# Designing a minibinder against the DNA polymerase III chi subunit

This site posed a problem of mixed chemistry: a binder had to cover exposed aromatic side chains while also accommodating acidic residues and the polar backbone of a loop. The target was HolC, the chi subunit of DNA polymerase III, from Ectothiorhodospiraceae.

Target sequence: MSGQPQPLVRFYVLNRATDPVQRERFACELVAKGLEHGVRHIHIQVHDPQQARRLDTLLWTFRKESFIPHAVQAEAEDEPVVIGDRPEPRPDALLINLAADIPPEWTAFGRVFEVVVQDPEILHTTRSHFRTYQQAGVTPEKHDVR

Starting binder, a 73-residue helical protein: SLIRLLERAIRFAERFAEELPDVREPLRALEQLLERAERQARQPYPDDDENDELAREAFSLLAELKRIVEEGR

Structure prediction before any mutation:
């Protein structure tokens, strides 16, 4: 057992969203809000290269009047927002997990966010993640999103 | 940095150039802007006015690029 403090774990539950693309759009909003609140390092965890490409496009386009500095992990240098499957934890970094598993590095992040939409597969997966965090001794917060 | 932003924006625009021919003009303008930014970066002393102008032009081109991509999909 690590002697490090456990992350704050939060589940954003989009009660009116059923589409996985809405999940990805909301993750982009969480990135923007994190940067606005001074989070300096954000990792979006994905395994699927096509999902990474969709997120890359969404981050370029979801806000008309601003740009989020970001990169896909293979191309990343010093960008605050990285999309990929090899998270690099830092004490005040944010992990946004869109993958089917929880990356083992999760315990070294300051915050871990899960995004839930009303898709049966995502519901099943994120319920399993919720139990895993609980078994690790964390009490996840649940935030219902309209 | 601006150079990194422009490099990624060019790559993003290139993904759409065959499907959305309207991205080709802002793509060329981004490429020219990258060359200007690279020349400015080689100067021994920063020119804050030129750097501000480069950034304004970059954001204008990126806004146009976003509009074309969103309207074309």

The binder's first helix faced the target's Trp60 and an acidic patch of Glu75, Glu77 and Glu79. Its third helix lay against the target's Thr61 and the loop carrying Phe67. Each step applied one or more swaps to the parent sequence, meaning the best design up to that point. All structures and effects on binding described here came from prediction, not laboratory measurement.

## 1. R4H/L62Y/K66L

R4H/L62Y/K66L was predicted to reduce affinity. In the parent, binder Arg4 formed salt bridges with the target's Glu77 and Glu79, binder Leu62 rested against target Trp60 and Phe67, and binder Lys66 hydrogen-bonded to the loop backbone. The variant could not be placed reliably, and no single swap could be blamed.

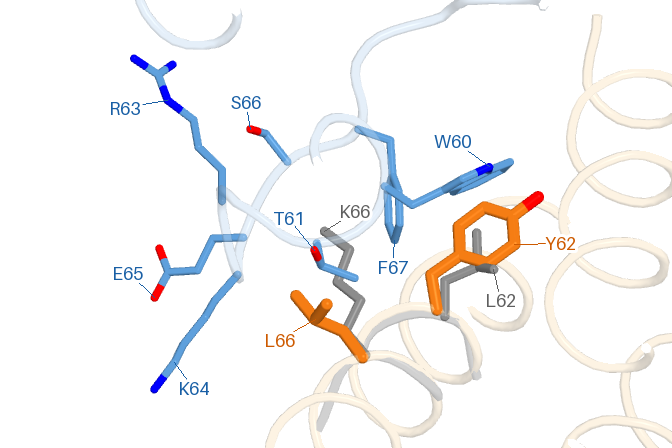
K66L and L62Y laid onto the parent's pose near target Trp60, Arg63, Ser66 and Phe67, with old side chains gray, new ones orange and target residues blue. These views use one predicted model apiece and draw its polar contacts as dashes; a bond that most other predictions lack is treated as absent in the text.

## 2. A9E/A63I/E70K

Under A9E/A63I/E70K, the modelled interaction was disfavoured, and no dependable pose emerged. Binder Ala9 had sat against target Trp60, Ala63 had grazed target Phe67, and Glu70 had touched target Thr61. A carboxylate beside the tryptophan ring may have been costly, but the swaps were not separated.

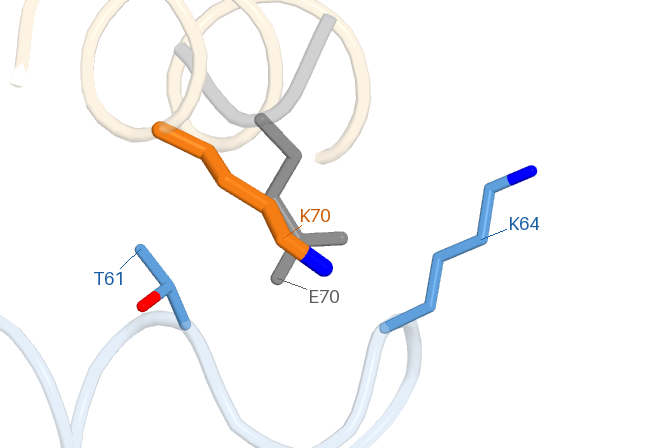
E70K beside target Thr61 and Lys64.

## 3. F59Y

Checked in silico, F59Y looked like a wash. Either ring at binder position 59 leaned on the target's Phe67, and the added hydroxyl found no partner on the target. The parent sequence stayed.

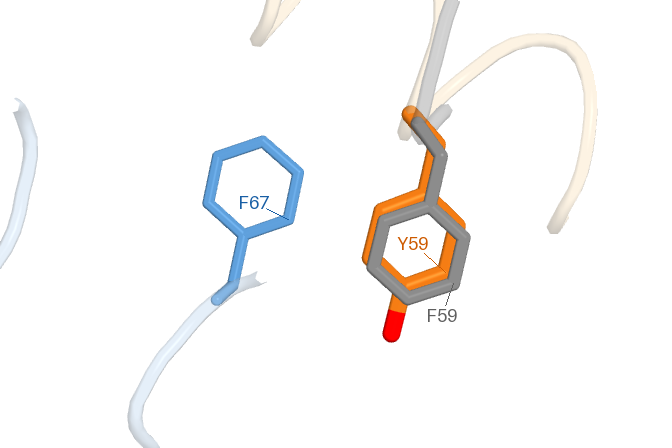
F59Y beside target Phe67.

## 4. E70Y

All told, E70Y was predicted to bind no differently and was not kept. The tyrosine only brushed target Thr61, where the glutamate had made closer contact. Binder Leu5 gained contact with target Phe67 while binder Leu62 and Lys66 lost it, perhaps an even trade.

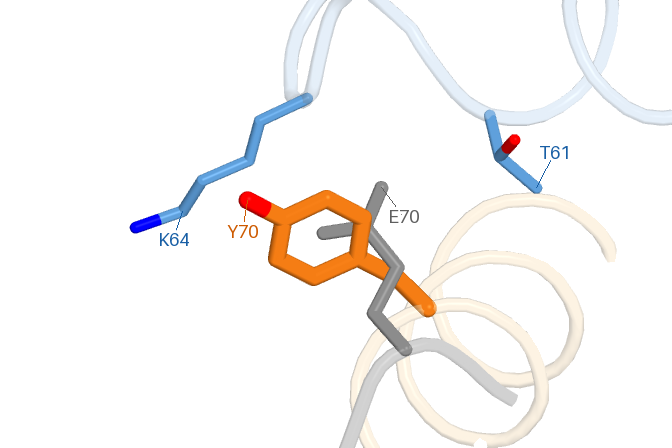
E70Y beside target Thr61 and Lys64.

## 5. K66R

K66R seemed to do nothing for predicted binding. Like the lysine, the binder's arginine touched target Phe67 and hydrogen-bonded to the backbone of target Arg63 and Ser66. It also reached the backbone of target Trp60 and Lys64, yet these extra bonds brought no evident gain, so lysine stayed.

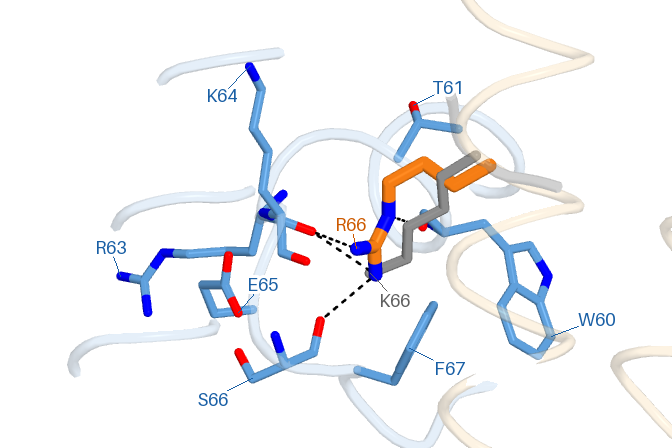
K66R beside target Trp60, Thr61 and the loop from Arg63 to Phe67.

## 6. A9S/A63M

A9S/A63M was expected to make binding neither stronger nor weaker. Binder Met63 settled against target Phe67, which alanine had hardly reached, while binder Ser9 made only glancing contact with target Trp60. A gain and a loss may have cancelled, and the pair was set aside.

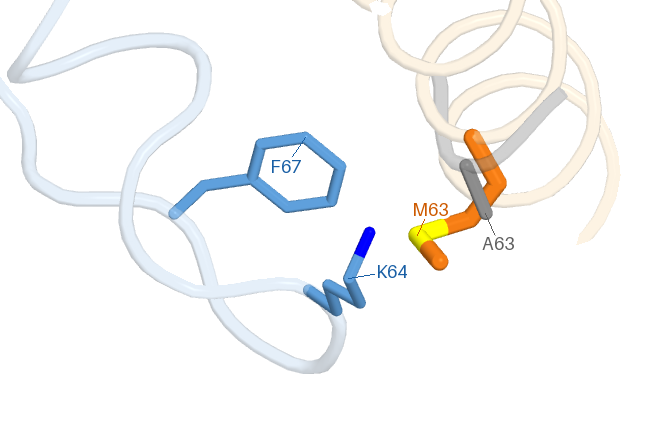
A63M beside target Lys64 and Phe67.

## 7. R8W/R15Q

R8W/R15Q came out as affinity-reducing in the prediction, with an uncertain pose. Both swaps removed a salt-bridging charge from the binder's first helix: Arg8 had paired with target Glu79, and Arg15 with target Asp56. Neither neutral replacement could supply that attraction.

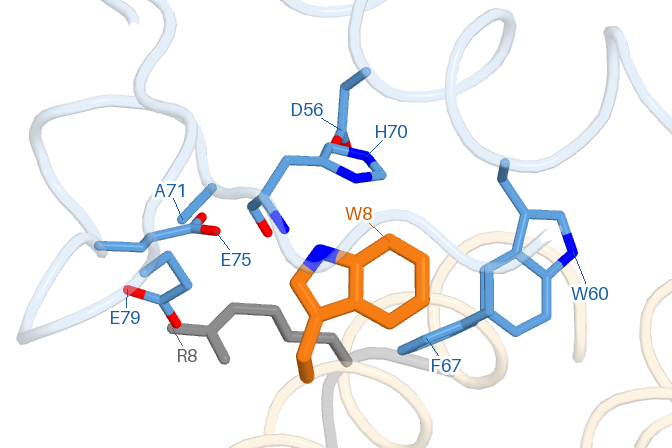
R8W among target Trp60, Ala71, Glu75 and Glu79.

## 8. R8M

With R8M, the computed interaction was disfavoured, again without a trustworthy pose. Binder Arg8 had lain along target Trp60 and Ala71, bonded to the backbone of target Glu75 and paired with target Glu79. Methionine offered a long nonpolar chain without the charged tip, so this lone swap suggested that the guanidinium group mattered.

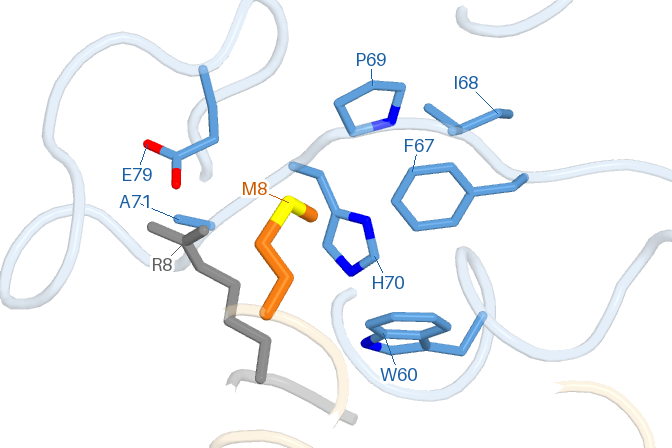
R8M among target Trp60, His70, Ala71 and Glu79.

## 9. R11F/F59L/L62Y

In silico, R11F/F59L/L62Y looked like a downgrade, and its placement was unresolved. It removed the charge that paired binder Arg11 with target Glu75 and changed both Phe59 and Leu62, binder neighbours of target Phe67. Tyr62 had now appeared in two weaker variants, suggesting crowding without establishing it.

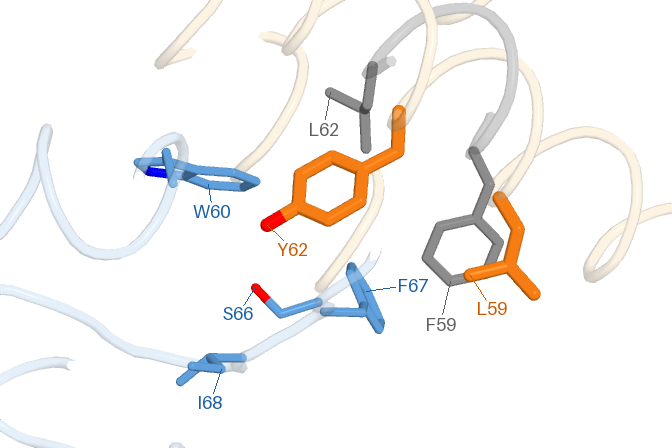
L62Y and F59L near target Trp60 and Phe67.

## 10. A63M

Overall, A63M was predicted to bind more strongly and became the parent sequence. The binder's longer, flexible side chain reached target Glu65 and Phe67, probably covering surface that alanine left exposed. The gain came even though binder Lys66 lost its bond to the backbone of target Ser66. By comparison, A9S had apparently masked this benefit in step 6.

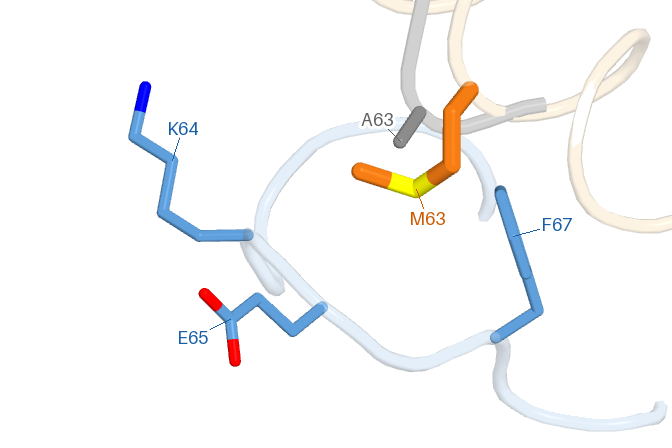
A63M beside target Lys64, Glu65 and Phe67.

## 11. E70V/R73Q

E70V/R73Q seemed to help predicted binding, and both swaps were carried forward. Binder Val70 kept the contact with target Thr61, plausibly suiting its methyl group better than a charged glutamate had. Binder position 73 remained marginal: arginine had skimmed target Thr57 and Thr61, and glutamine skimmed only Thr57. This step could not divide the credit.

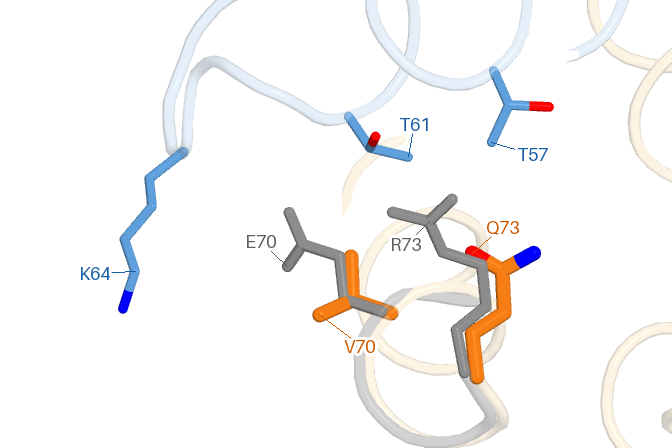
E70V and R73Q near target Thr57, Thr61 and Lys64.

## 12. R4H

There was reason to expect that R4H left binding about where it was. Binder His4 still touched target Glu77, but lost the salt bridges to Glu77 and Glu79 and the bond to the Glu75 backbone. Those interactions, perhaps weakened by exposure to water, appeared dispensable. The parent sequence was unchanged.

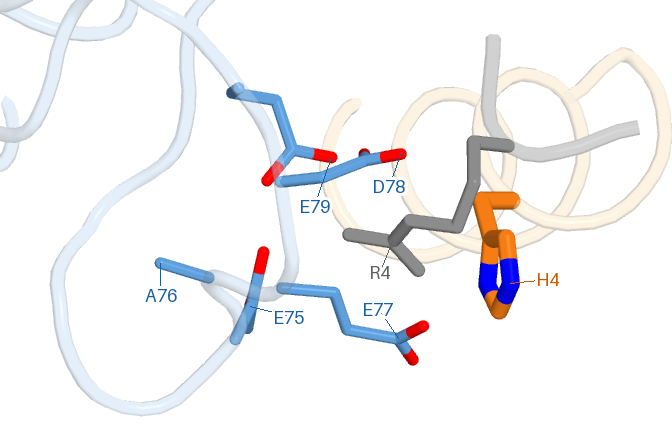
R4H beside target Glu75, Glu77 and Glu79.

## 13. R4H/L5M/R11Y

R4H/L5M/R11Y was predicted to reduce affinity sharply, leaving no credible pose. Since R4H alone had been neutral, suspicion fell on the other swaps or on the combination. Binder Leu5 had touched target Trp60, and tyrosine could not reproduce the salt bridge from binder Arg11 to target Glu75.

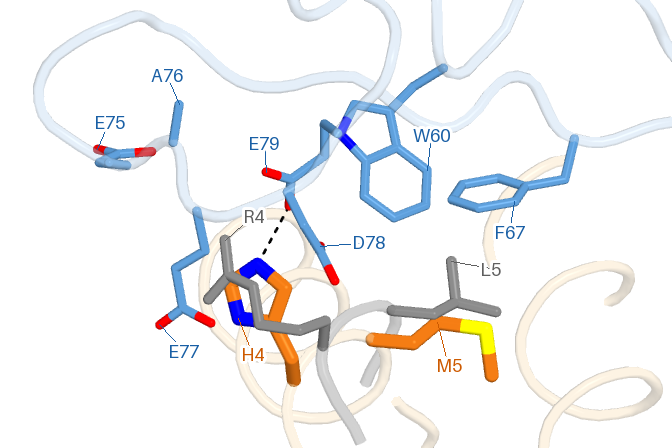
R4H and L5M near target Trp60, Glu75, Glu77 and Glu79.

## 14. R4H/L62M/R67E

Under R4H/L62M/R67E, the modelled interaction was favoured, and this became the parent sequence. Binder His4 now hydrogen-bonded to target Glu79 and the Glu75 backbone. Binder Met62 spanned target Trp60 and Phe67, whereas leucine in the outgoing parent had reached only Phe67, although binder Leu5 lost its contact with Trp60. Binder position 67 had no consistent contact as either residue. The gain could be assigned only to the set.

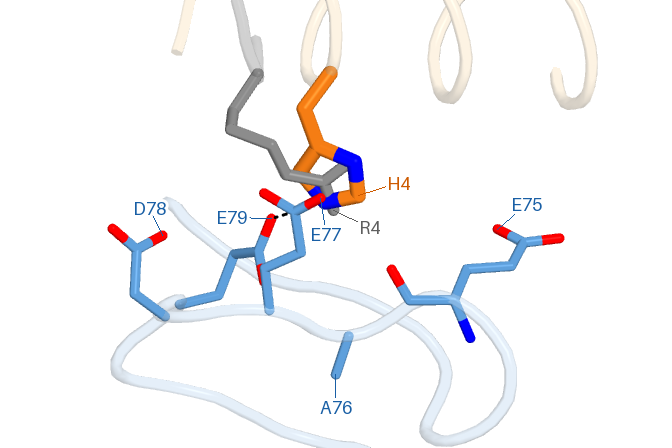
R4H near target Glu75, Glu77 and Glu79.

## 15. H4R

Checked computationally, the reversal H4R looked like a downgrade, so histidine stayed. Binder Arg4 restored the salt bridges to target Glu77 and Glu79, so the contacts did not explain the loss. Histidine was preferred here but neutral in step 12, implying that its value depended on L62M, R67E or both.

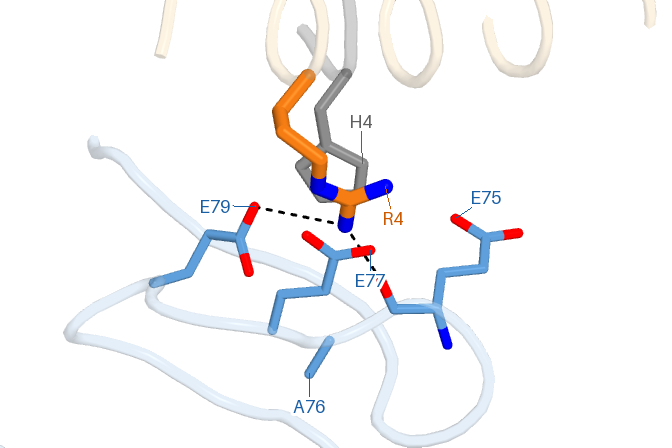
H4R beside target Glu75, Glu77 and Glu79.

## 16. V70E

On the whole, V70E was predicted to bind far more weakly, and valine was retained. The binder's glutamate still touched target Thr61, but contacts shifted along the first helix: binder His4 lost its bond to the target's Glu75 backbone, and binder Arg8 switched from the target's His70 backbone to that of Glu75. This reversal supported a real contribution from Val70, possibly because a compact nonpolar group cost less to bury than a carboxylate.

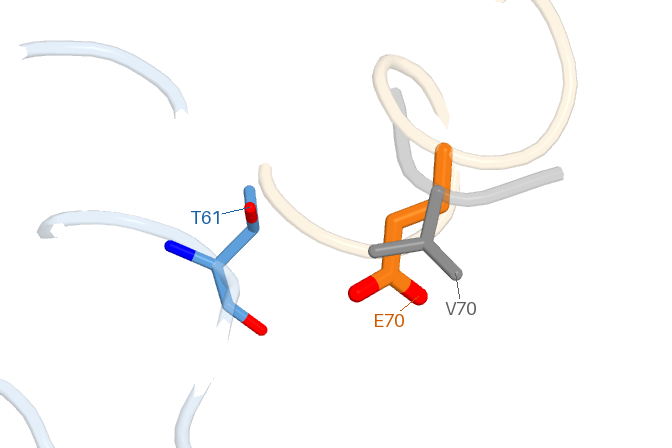
V70E beside target Thr61.

## 17. R15N/F59L

R15N/F59L seemed to hurt predicted binding and was dropped. Binder Asn15 still touched target Arg53, but lacked arginine's salt bridge to target Asp56 and its hydrogen bonds to target Thr57 and the Arg53 backbone. Binder Leu59 kept contact with target Phe67. The lost polar network was the likelier cause, though neither swap was tested alone.

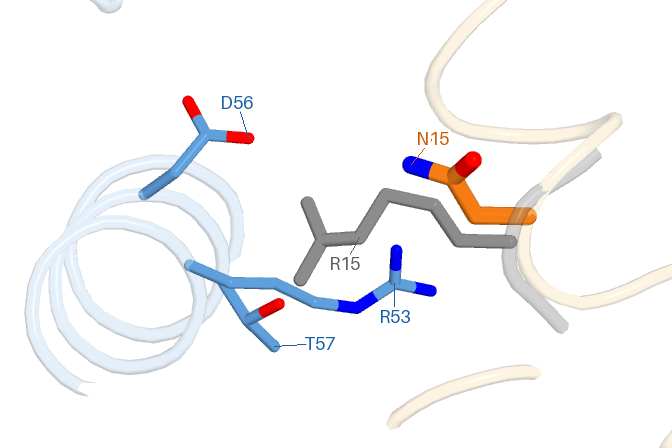
R15N beside target Arg53, Asp56 and Thr57.

## 18. F12Q/F16D

F12Q/F16D was expected to make binding much weaker, and the variant had no well-defined pose. Binder Phe12 had covered target Thr57 and Trp60, with binder Phe16 at the fringe near Thr57. Making both polar probably stripped away hydrophobic contact, and may also have disturbed the binder's own fold.

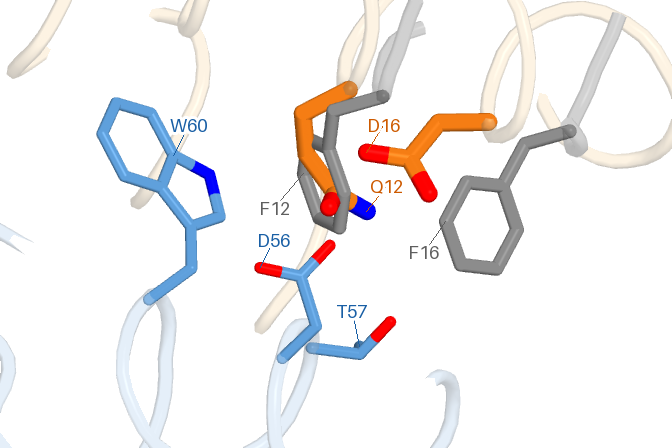
F12Q and F16D near target Asp56, Thr57 and Trp60.

## 19. H4E/R11A/F59M

H4E/R11A/F59M was computed to be strongly affinity-reducing, with no reliable placement. Binder Glu4 would have brought negative charge to the target's acidic patch just as Ala11 gave up the salt bridge to target Glu75. Repulsion was a plausible cause, although F59M also removed a ring beside target Phe67.

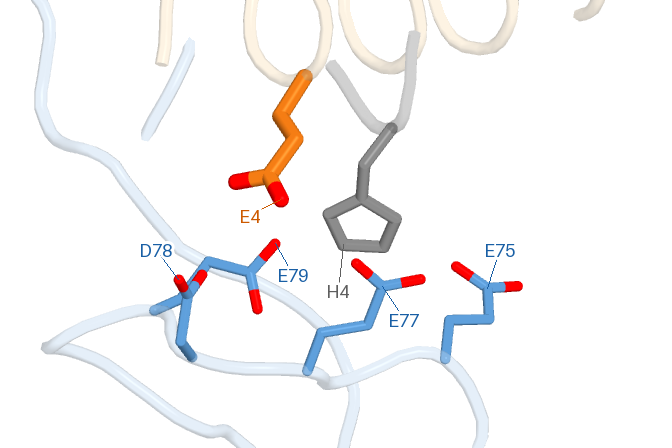
H4E beside target Glu75, Glu77, Asp78 and Glu79.

## What the predictions favoured for this target

The best design came from step 14 and carried R4H/L62M/A63M/R67E/E70V/R73Q. It was predicted to bind far better than the starting binder, and its interface was modelled with confidence.

Final sequence: SLIHLLERAIRFAERFAEELPDVREPLRALEQLLERAERQARQPYPDDDENDELAREAFSLMMELKEIVVEGQ

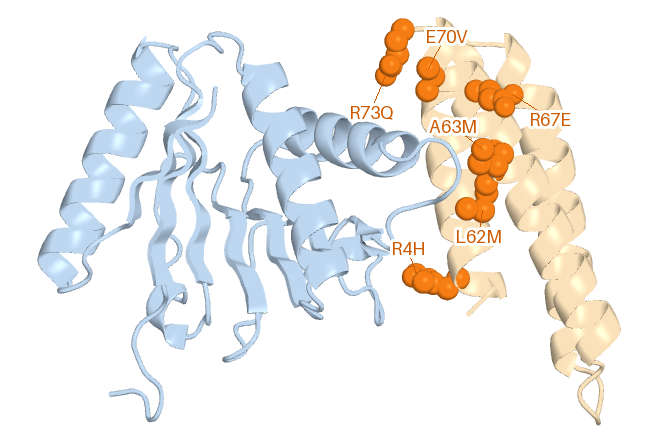
The final complex, with the target pale blue, the binder pale orange and side chains that differ from the start shown as orange spheres.

On the first helix, the predictions favoured arginines facing the target's acids: binder Arg8 at Glu79, Arg11 at Glu75 and Arg15 at Asp56. Only Arg8 was tested alone, but every variant lacking any of them fared worse. Binder position 4 preferred histidine in the final background, so more salt bridges were not automatically better.

Across the target's Thr57, Trp60 and Phe67, the predictions favoured nonpolar cover from binder Phe12, an aromatic ring at 59, and flexible methionines at 62 and 63, with the clearest evidence for Met63. Binder position 66 accepted lysine or arginine as a donor to the loop backbone, and position 70 favoured a compact valine against target Thr61.

The clearest things to avoid were removing binder Arg8 and placing glutamate at binder position 70. On evidence from combined swaps only, the predictions also argued against an acid at binder position 4, polar residues at 9, 12 and 16, and tyrosine at 62.